Student: The target is a cupin from an unclassified Treponema.

Target sequence: MEGLKGTAFAGEGLLWAYDNKSWCIGIKNFKPANSIESLDCLEVHRATDEIFVHIQGDCCLLMRDKEGSFHGAMMECGSLYKVPLGVWHTTVTKPGAKMVIAEKSGTDMTNSEIMRLDAKEQAAAKAAVKAAGF

Starting binder: QLPRYDLRDDMAVMQDYFNQGKASYKETGKFALPPDFKADLAKQGYSPEQIEAMKREIRANAKKLGIKDENLPGFD

Co-folded model of the target and the binder:
Amino acid sequence: MEGLKGTAFAGEGLLWAYDNKSWCIGIKNFKPANSIESLDCLEVHRATDEIFVHIQGDCCLLMRDKEGSFHGAMMECGSLYKVPLGVWHTTVTKPGAKMVIAEKSGTDMTNSEIMRLDAKEQAAAKAAVKAAGF
Amino acid sequence: QLPRYDLRDDMAVMQDYFNQGKASYKETGKFALPPDFKADLAKQGYSPEQIEAMKREIRANAKKLGIKDENLPGFD
Repeated sequence: MEGLKGTAFAGEGLLWAYDNKSWCIGIKNFKPANSIESLDCLEVHRATDEIFVHIQGDCCLLMRDKEGSFHGAMMECGSLYKVPLGVWHTTVTKPGAKMVIAEKSGTDMTNSEIMRLDAKEQAAAKAAVKAAGF
Repeated sequence: QLPRYDLRDDMAVMQDYFNQGKASYKETGKFALPPDFKADLAKQGYSPEQIEAMKREIRANAKKLGIKDENLPGFD
């Protein structure tokens, strides 16, 4: 039975496990670029909300508000988090982290952006991650 | 399954080059990568195969914006 075969992903980073051309679901594991030590940018999607469901490990969801302040929250197993369209965000993780993500199909470089953080901004972002309990 | 953008590593780098290409297109009518594109990525540790895959992904996204092949110099 096709529907009885699960998709597992034990590798680093992100696997887009499902895409029906309307919405897609990924399995996101730790990779070094998502570590607190490597935190140097945020992303934004202009055409989709992004859903995160926490599965395991240490995951901090970080957002930046329109005034430029950083806000972090440690994710809890089984909880669902929504990053609204247009919100600057990233996830900061430790080895062993796993979450499921969902968004609209067709999200790409034409409707997404990156914000590079300078040294002062990186320090503020990392402080917010640690203040959340990371 | 379609490639999905993770903005920390290679995807953040592709977005930077894509933005440079958009600026070039607005200014000159040509969506161009900087001349040192391949050398810069090689210094960052990307293989030739990865660099060509990134180049193809940037090209595909430029075409989604309606930029025609004659205005995409250096994209094969």

All structures and binding effects here are computed rather than measured.

What happens in the first step, R to N at position 4?

Tutor: Predicted affinity is essentially unchanged. The binder's R4, in a loop, only grazes target L14, and N4 makes no lasting contact, so little seems to be at stake. The starting design remains the incumbent.

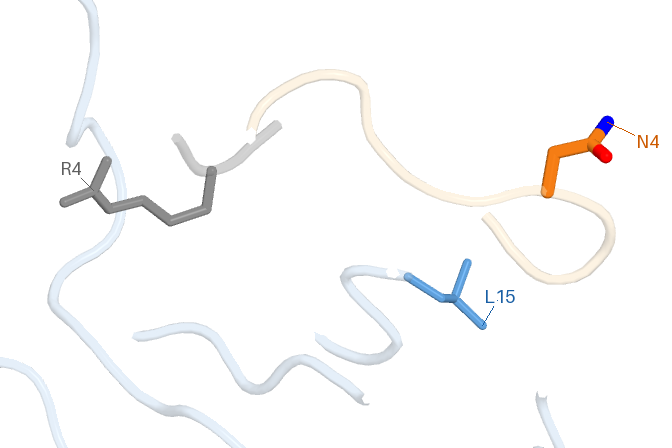
R to N at position 4 near target L15, with the old side chain gray, the new one orange and target residues blue. In every panel, a dashed line is a polar contact in that particular model; the description keeps to bonds found in a majority of the models.

Student: What about A to V at position 12 with N to Q at position 61?

Tutor: The pair ranks lower and is dropped. In the incumbent, A12 in helix 1 rests against target I114, while N61 in helix 3 lies against target D108, M109 and T110 and hydrogen-bonds to the M109 backbone. Both replacements are larger and might crowd these sites, but the mutant cannot be placed reliably on the target, and neither mutation can be singled out.

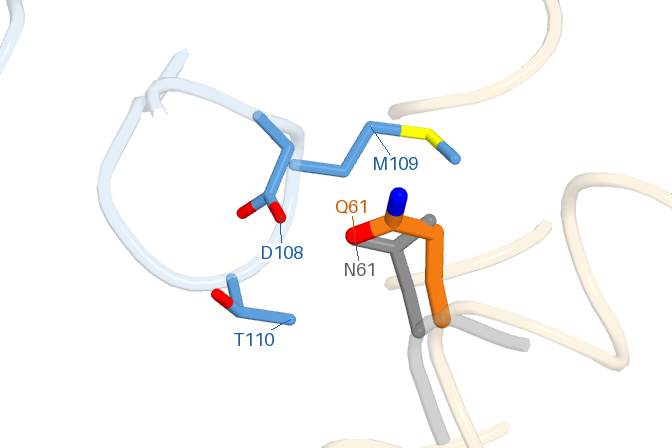
N to Q at position 61, with target D108, M109 and T110.

Student: And R to H at position 8 with Q to I at position 15?

Tutor: The modelled interaction is about as strong as before, so the incumbent stays. The binder settles differently, and H8 hydrogen-bonds to target E43, where R8 had no regular partner. In helix 1, I15 gives up glutamine's hydrogen bond to the target M109 backbone, but still touches M109 and I114 and adds E113. Gains and losses may cancel.

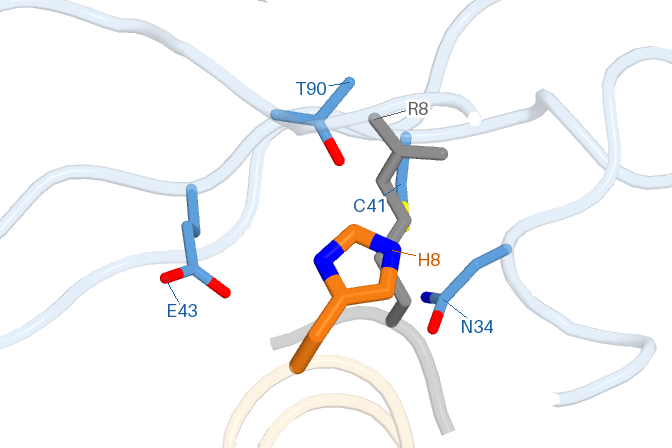
R to H at position 8, with target N34, C41, E43 and T90.

Student: Next is L to P at position 7.

Tutor: Predicted affinity is much higher, and this becomes the incumbent. Neither residue at this loop position holds a contact with the target, so the effect appears indirect. The binder repositions: its D9 meets target G13, its M11 meets target D108, and its K64 hydrogen-bonds to the target G106 backbone. Proline restricts the backbone and may hold the loop in a shape that suits this surface.

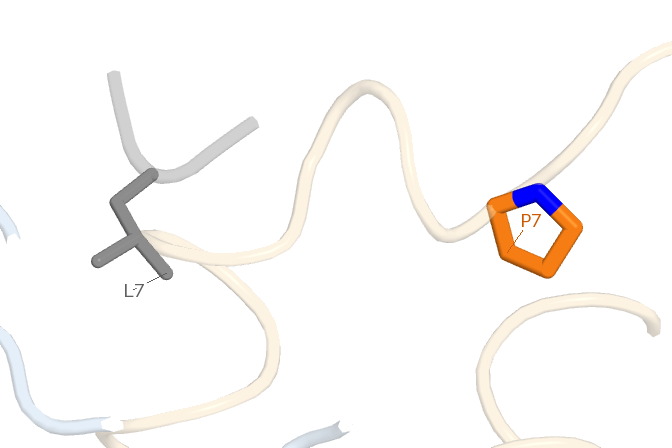
L to P at position 7, with no target residue close enough to be drawn.

Student: How about P to Q at position 3 with F to W at position 18?

Tutor: They rank about level with the incumbent and are not kept. P3 touches target F9 and L15, whereas Q3 reaches only F9. In helix 1, W18 lies against target M109 and T110 as F18 does, and adds a hydrogen bond to the M109 backbone. The binder's Q15 loses its own bond to that backbone, so this may be just an exchange of donors.

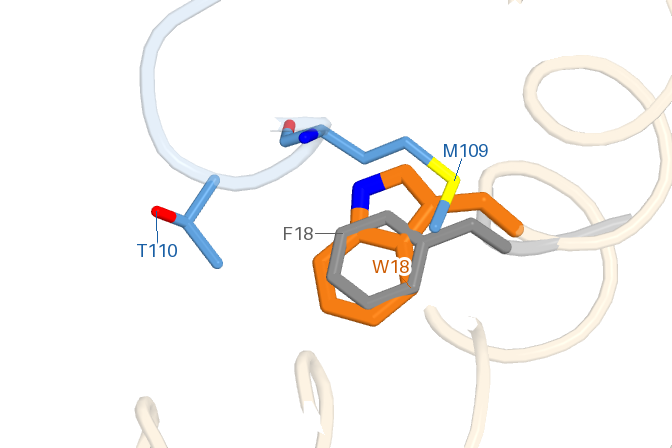
F to W at position 18, with target M109 and T110.

Student: What does D to P at position 16 do?

Tutor: It is predicted to strengthen binding and is carried forward. D16, in helix 1, forms a salt bridge with target R116, while P16 has no persistent partner, so the contacts don't explain the gain. Proline may favor a useful local shape, and the salt bridge appears dispensable.

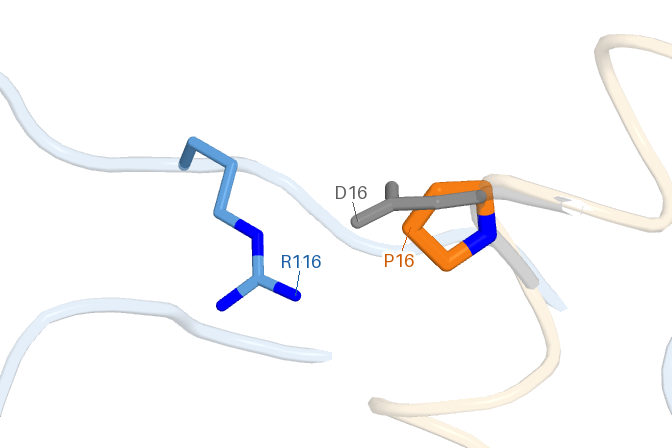
D to P at position 16, with target R116.

Student: And A to P at position 12?

Tutor: Predicted affinity hardly moves, so A12 stays. P12 keeps the contact with target I114, reaches C41 and makes a backbone hydrogen bond to R116. The compact ring seems to fit, without a net benefit.

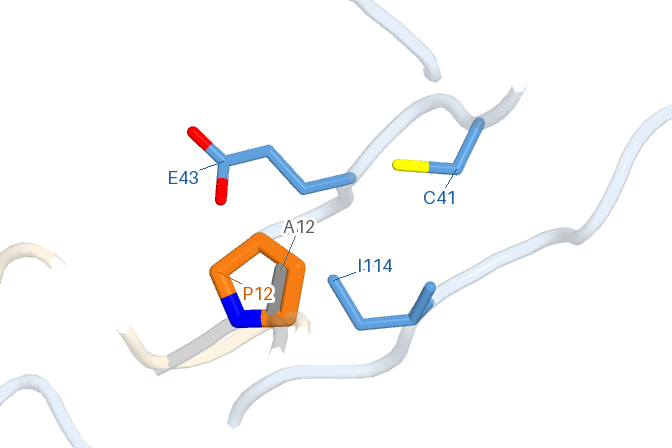
A to P at position 12, with target C41, E43 and I114.

Student: What follows from D to Y at position 9?

Tutor: The modelled interaction gets much weaker, and the mutation is discarded. From its loop, the binder's D9 forms a salt bridge with target K31 and a hydrogen bond to the target L14 backbone. Y9 loses both, though it keeps a backbone hydrogen bond to K31, touches K28 and hydrogen-bonds to N34. A large neutral ring is probably a poor substitute for a small acid beside these lysines.

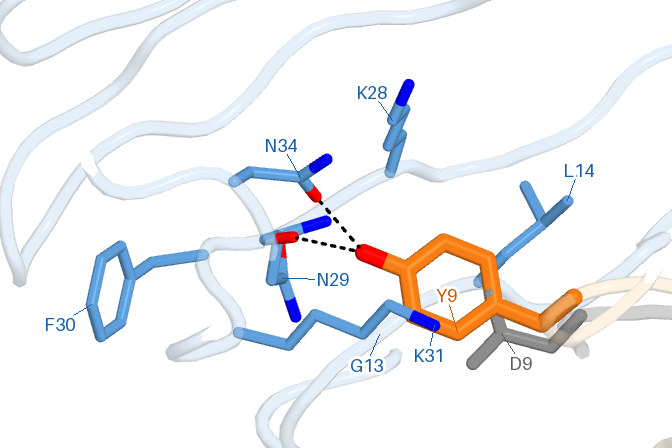
D to Y at position 9, with target residues including G13, L14, K28, K31 and N34.

Student: Then N to E at position 61?

Tutor: Predicted affinity decreases, so N61 stays. E61 still hydrogen-bonds to the target M109 backbone, but loses touch with T110 and puts a negative charge near target D108, which probably repels it. Other binder residues let go too: R8 of target W16, K64 of T110, and Q15 of the M109 backbone.

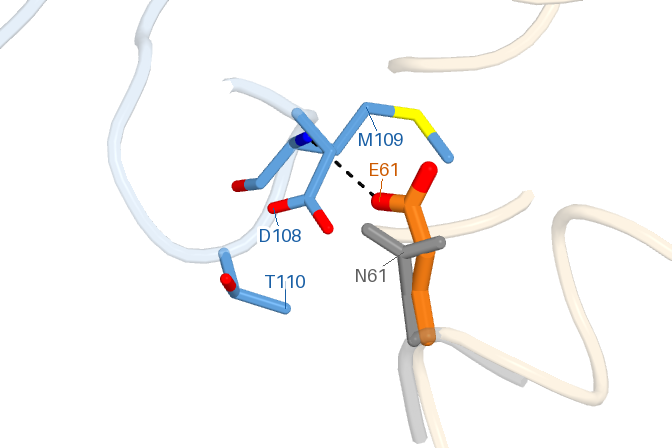
N to E at position 61, with target D108, M109 and T110.

Student: What about M to K at position 11?

Tutor: It leaves the ranking much as it is, and the incumbent stands. Both side chains reach from helix 1 to target D108 and M109. Lysine's long hydrocarbon stem can plausibly stand in for methionine, while its charge brings no evident advantage.

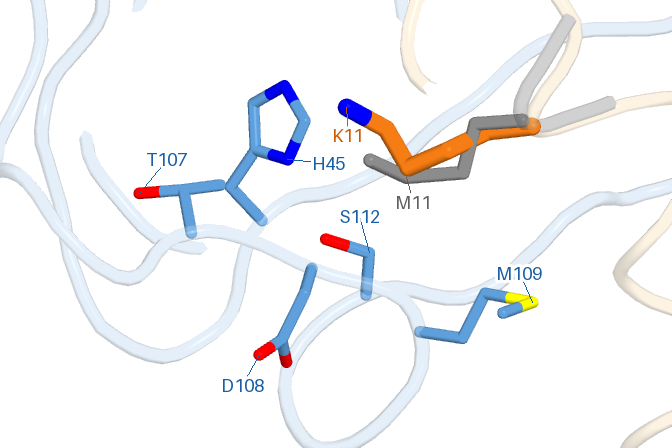
M to K at position 11, with target H45, T107, D108, M109 and S112.

Student: And I to V at position 58?

Tutor: There is no real change in predicted affinity, and I58 is retained. Either residue in this helix 3 position only brushes target M109, so removing a carbon probably costs little.

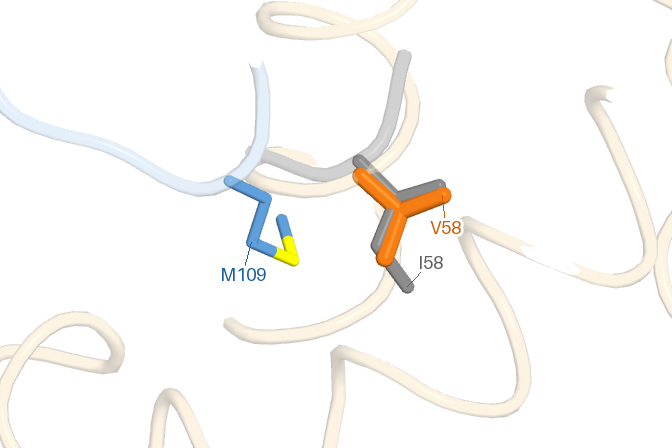
I to V at position 58, with target M109.

Student: How does N to L at position 61 fare?

Tutor: It is predicted to weaken binding and is set aside. L61 still lies against target D108, M109 and T110, but its side chain cannot hydrogen-bond to the M109 backbone. The binder's Q15 also switches its bond from that backbone to the backbone of target I114, and K64 gains one to T110. Taken with the glutamate result, this suggests that position 61 suits a side chain that is polar but uncharged.

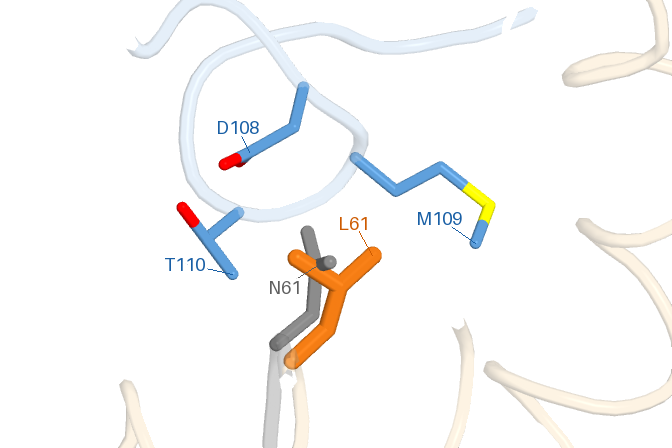
N to L at position 61, with target D108, M109 and T110.

Student: What about D to S at position 6 with D to H at position 9?

Tutor: This design ranks far lower and is rejected. Position 6 skims target W16 either way. H9 hydrogen-bonds to target K31 but, like tyrosine, lacks the salt bridge and the bond to the L14 backbone. That parallel makes position 9 the likelier cause, although the two mutations are not separated here.

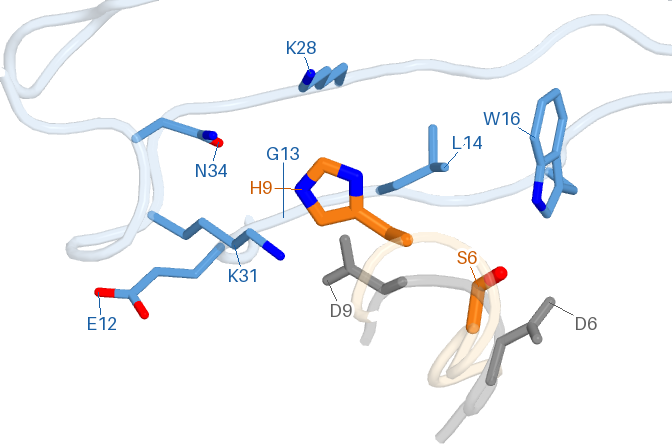
D to H at position 9 and D to S at position 6, with target residues including G13, L14, W16, K28 and K31.

Student: Next, R to N at position 4 with Q to Y at position 15?

Tutor: Predicted affinity increases, and both mutations enter the incumbent. Neither R4 nor N4 engages the target consistently. Y15 gives up glutamine's contact and hydrogen bond with target M109 and lies against E113 and I114, while the binder's F18 loses touch with target T110. A broad ring may cover this strand well. Since N4 alone made no difference on the starting design, tyrosine is the likelier contributor, but it is never tested by itself.

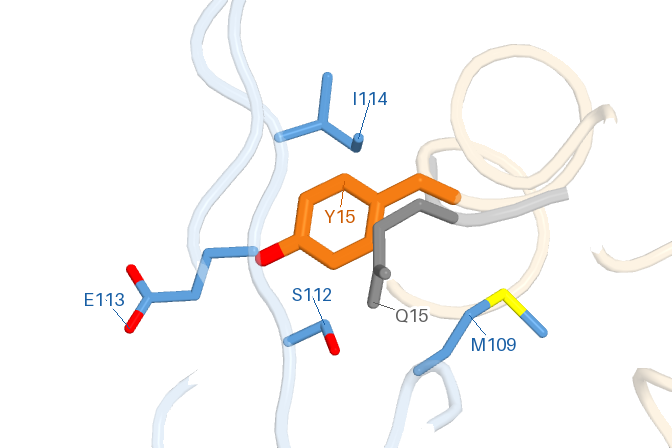
Q to Y at position 15, with target M109, S112, E113 and I114.

Student: And D to G at position 10?

Tutor: Predicted affinity is far lower, so D10 stays. This loop aspartate also forms a salt bridge with target K31, and glycine offers nothing in its place. The binder's D9 loses its bond to the target L14 backbone, and M11 leaves target D108. Both the missing charge and a more flexible loop could contribute.

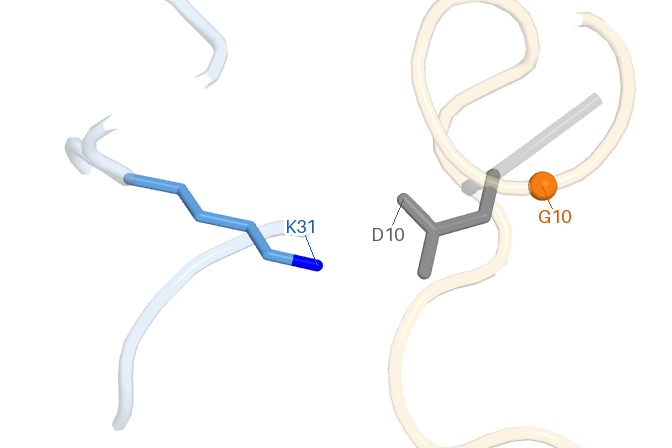
D to G at position 10, with target K31.

Student: What about D to N at position 6 with A to P at position 12?

Tutor: The modelled interaction is about the same, and neither is adopted. D6 only grazes target L14 and W16, whereas N6 sits against L14 and hydrogen-bonds to its backbone, as D9 loses that bond. P12 adds target C41 to alanine's contacts with I114 and R116. The binder's R8 gains contact with target L14, a salt bridge with E43 and a hydrogen bond to H45. A richer set of contacts need not raise predicted affinity.

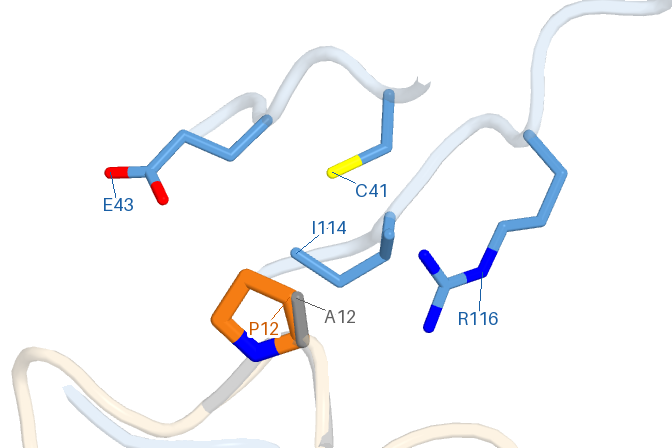
A to P at position 12, with target C41, E43, I114 and R116.

Student: Which design is best overall?

Tutor: The one carrying R to N at position 4, L to P at position 7, Q to Y at position 15 and D to P at position 16. Its predicted affinity is much higher than the starting design's, and its interface is modelled with confidence.

Final binder: QLPNYDPRDDMAVMYPYFNQGKASYKETGKFALPPDFKADLAKQGYSPEQIEAMKREIRANAKKLGIKDENLPGFD

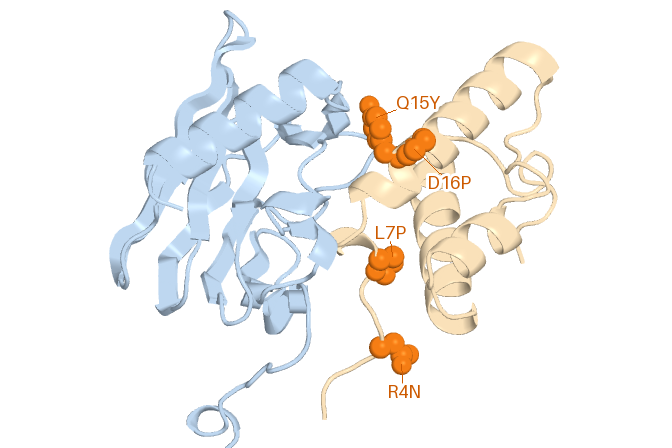
The final complex, with the target pale blue, the binder pale orange and side chains that differ from the start as orange spheres.

Student: So what does this target want from a binder?

Tutor: The predictions favor aspartates at binder positions 9 and 10. Both pair with target K31, and D9 also pairs with K28 and hydrogen-bonds to the L14 backbone. They favor proline at 7 and 16, probably for backbone shape.

Helix 1 does well with largely nonpolar side chains: M11, M14 and F18 around target M109, a compact residue at 12 against I114, and probably tyrosine at 15 over E113 and I114. In helix 3, asparagine is preferred at 61, bonding to the M109 backbone, while K64 pairs with target D108 and L65 rests on T110. Positions 14, 64 and 65 are never varied, so their roles are inferred from contacts alone.

Positions 4, 11 and 58 tolerate the substitutions tried. The predictions argue against a ring in place of the acid at 9, glycine at 10, and either a negative charge or a purely hydrophobic side chain at 61.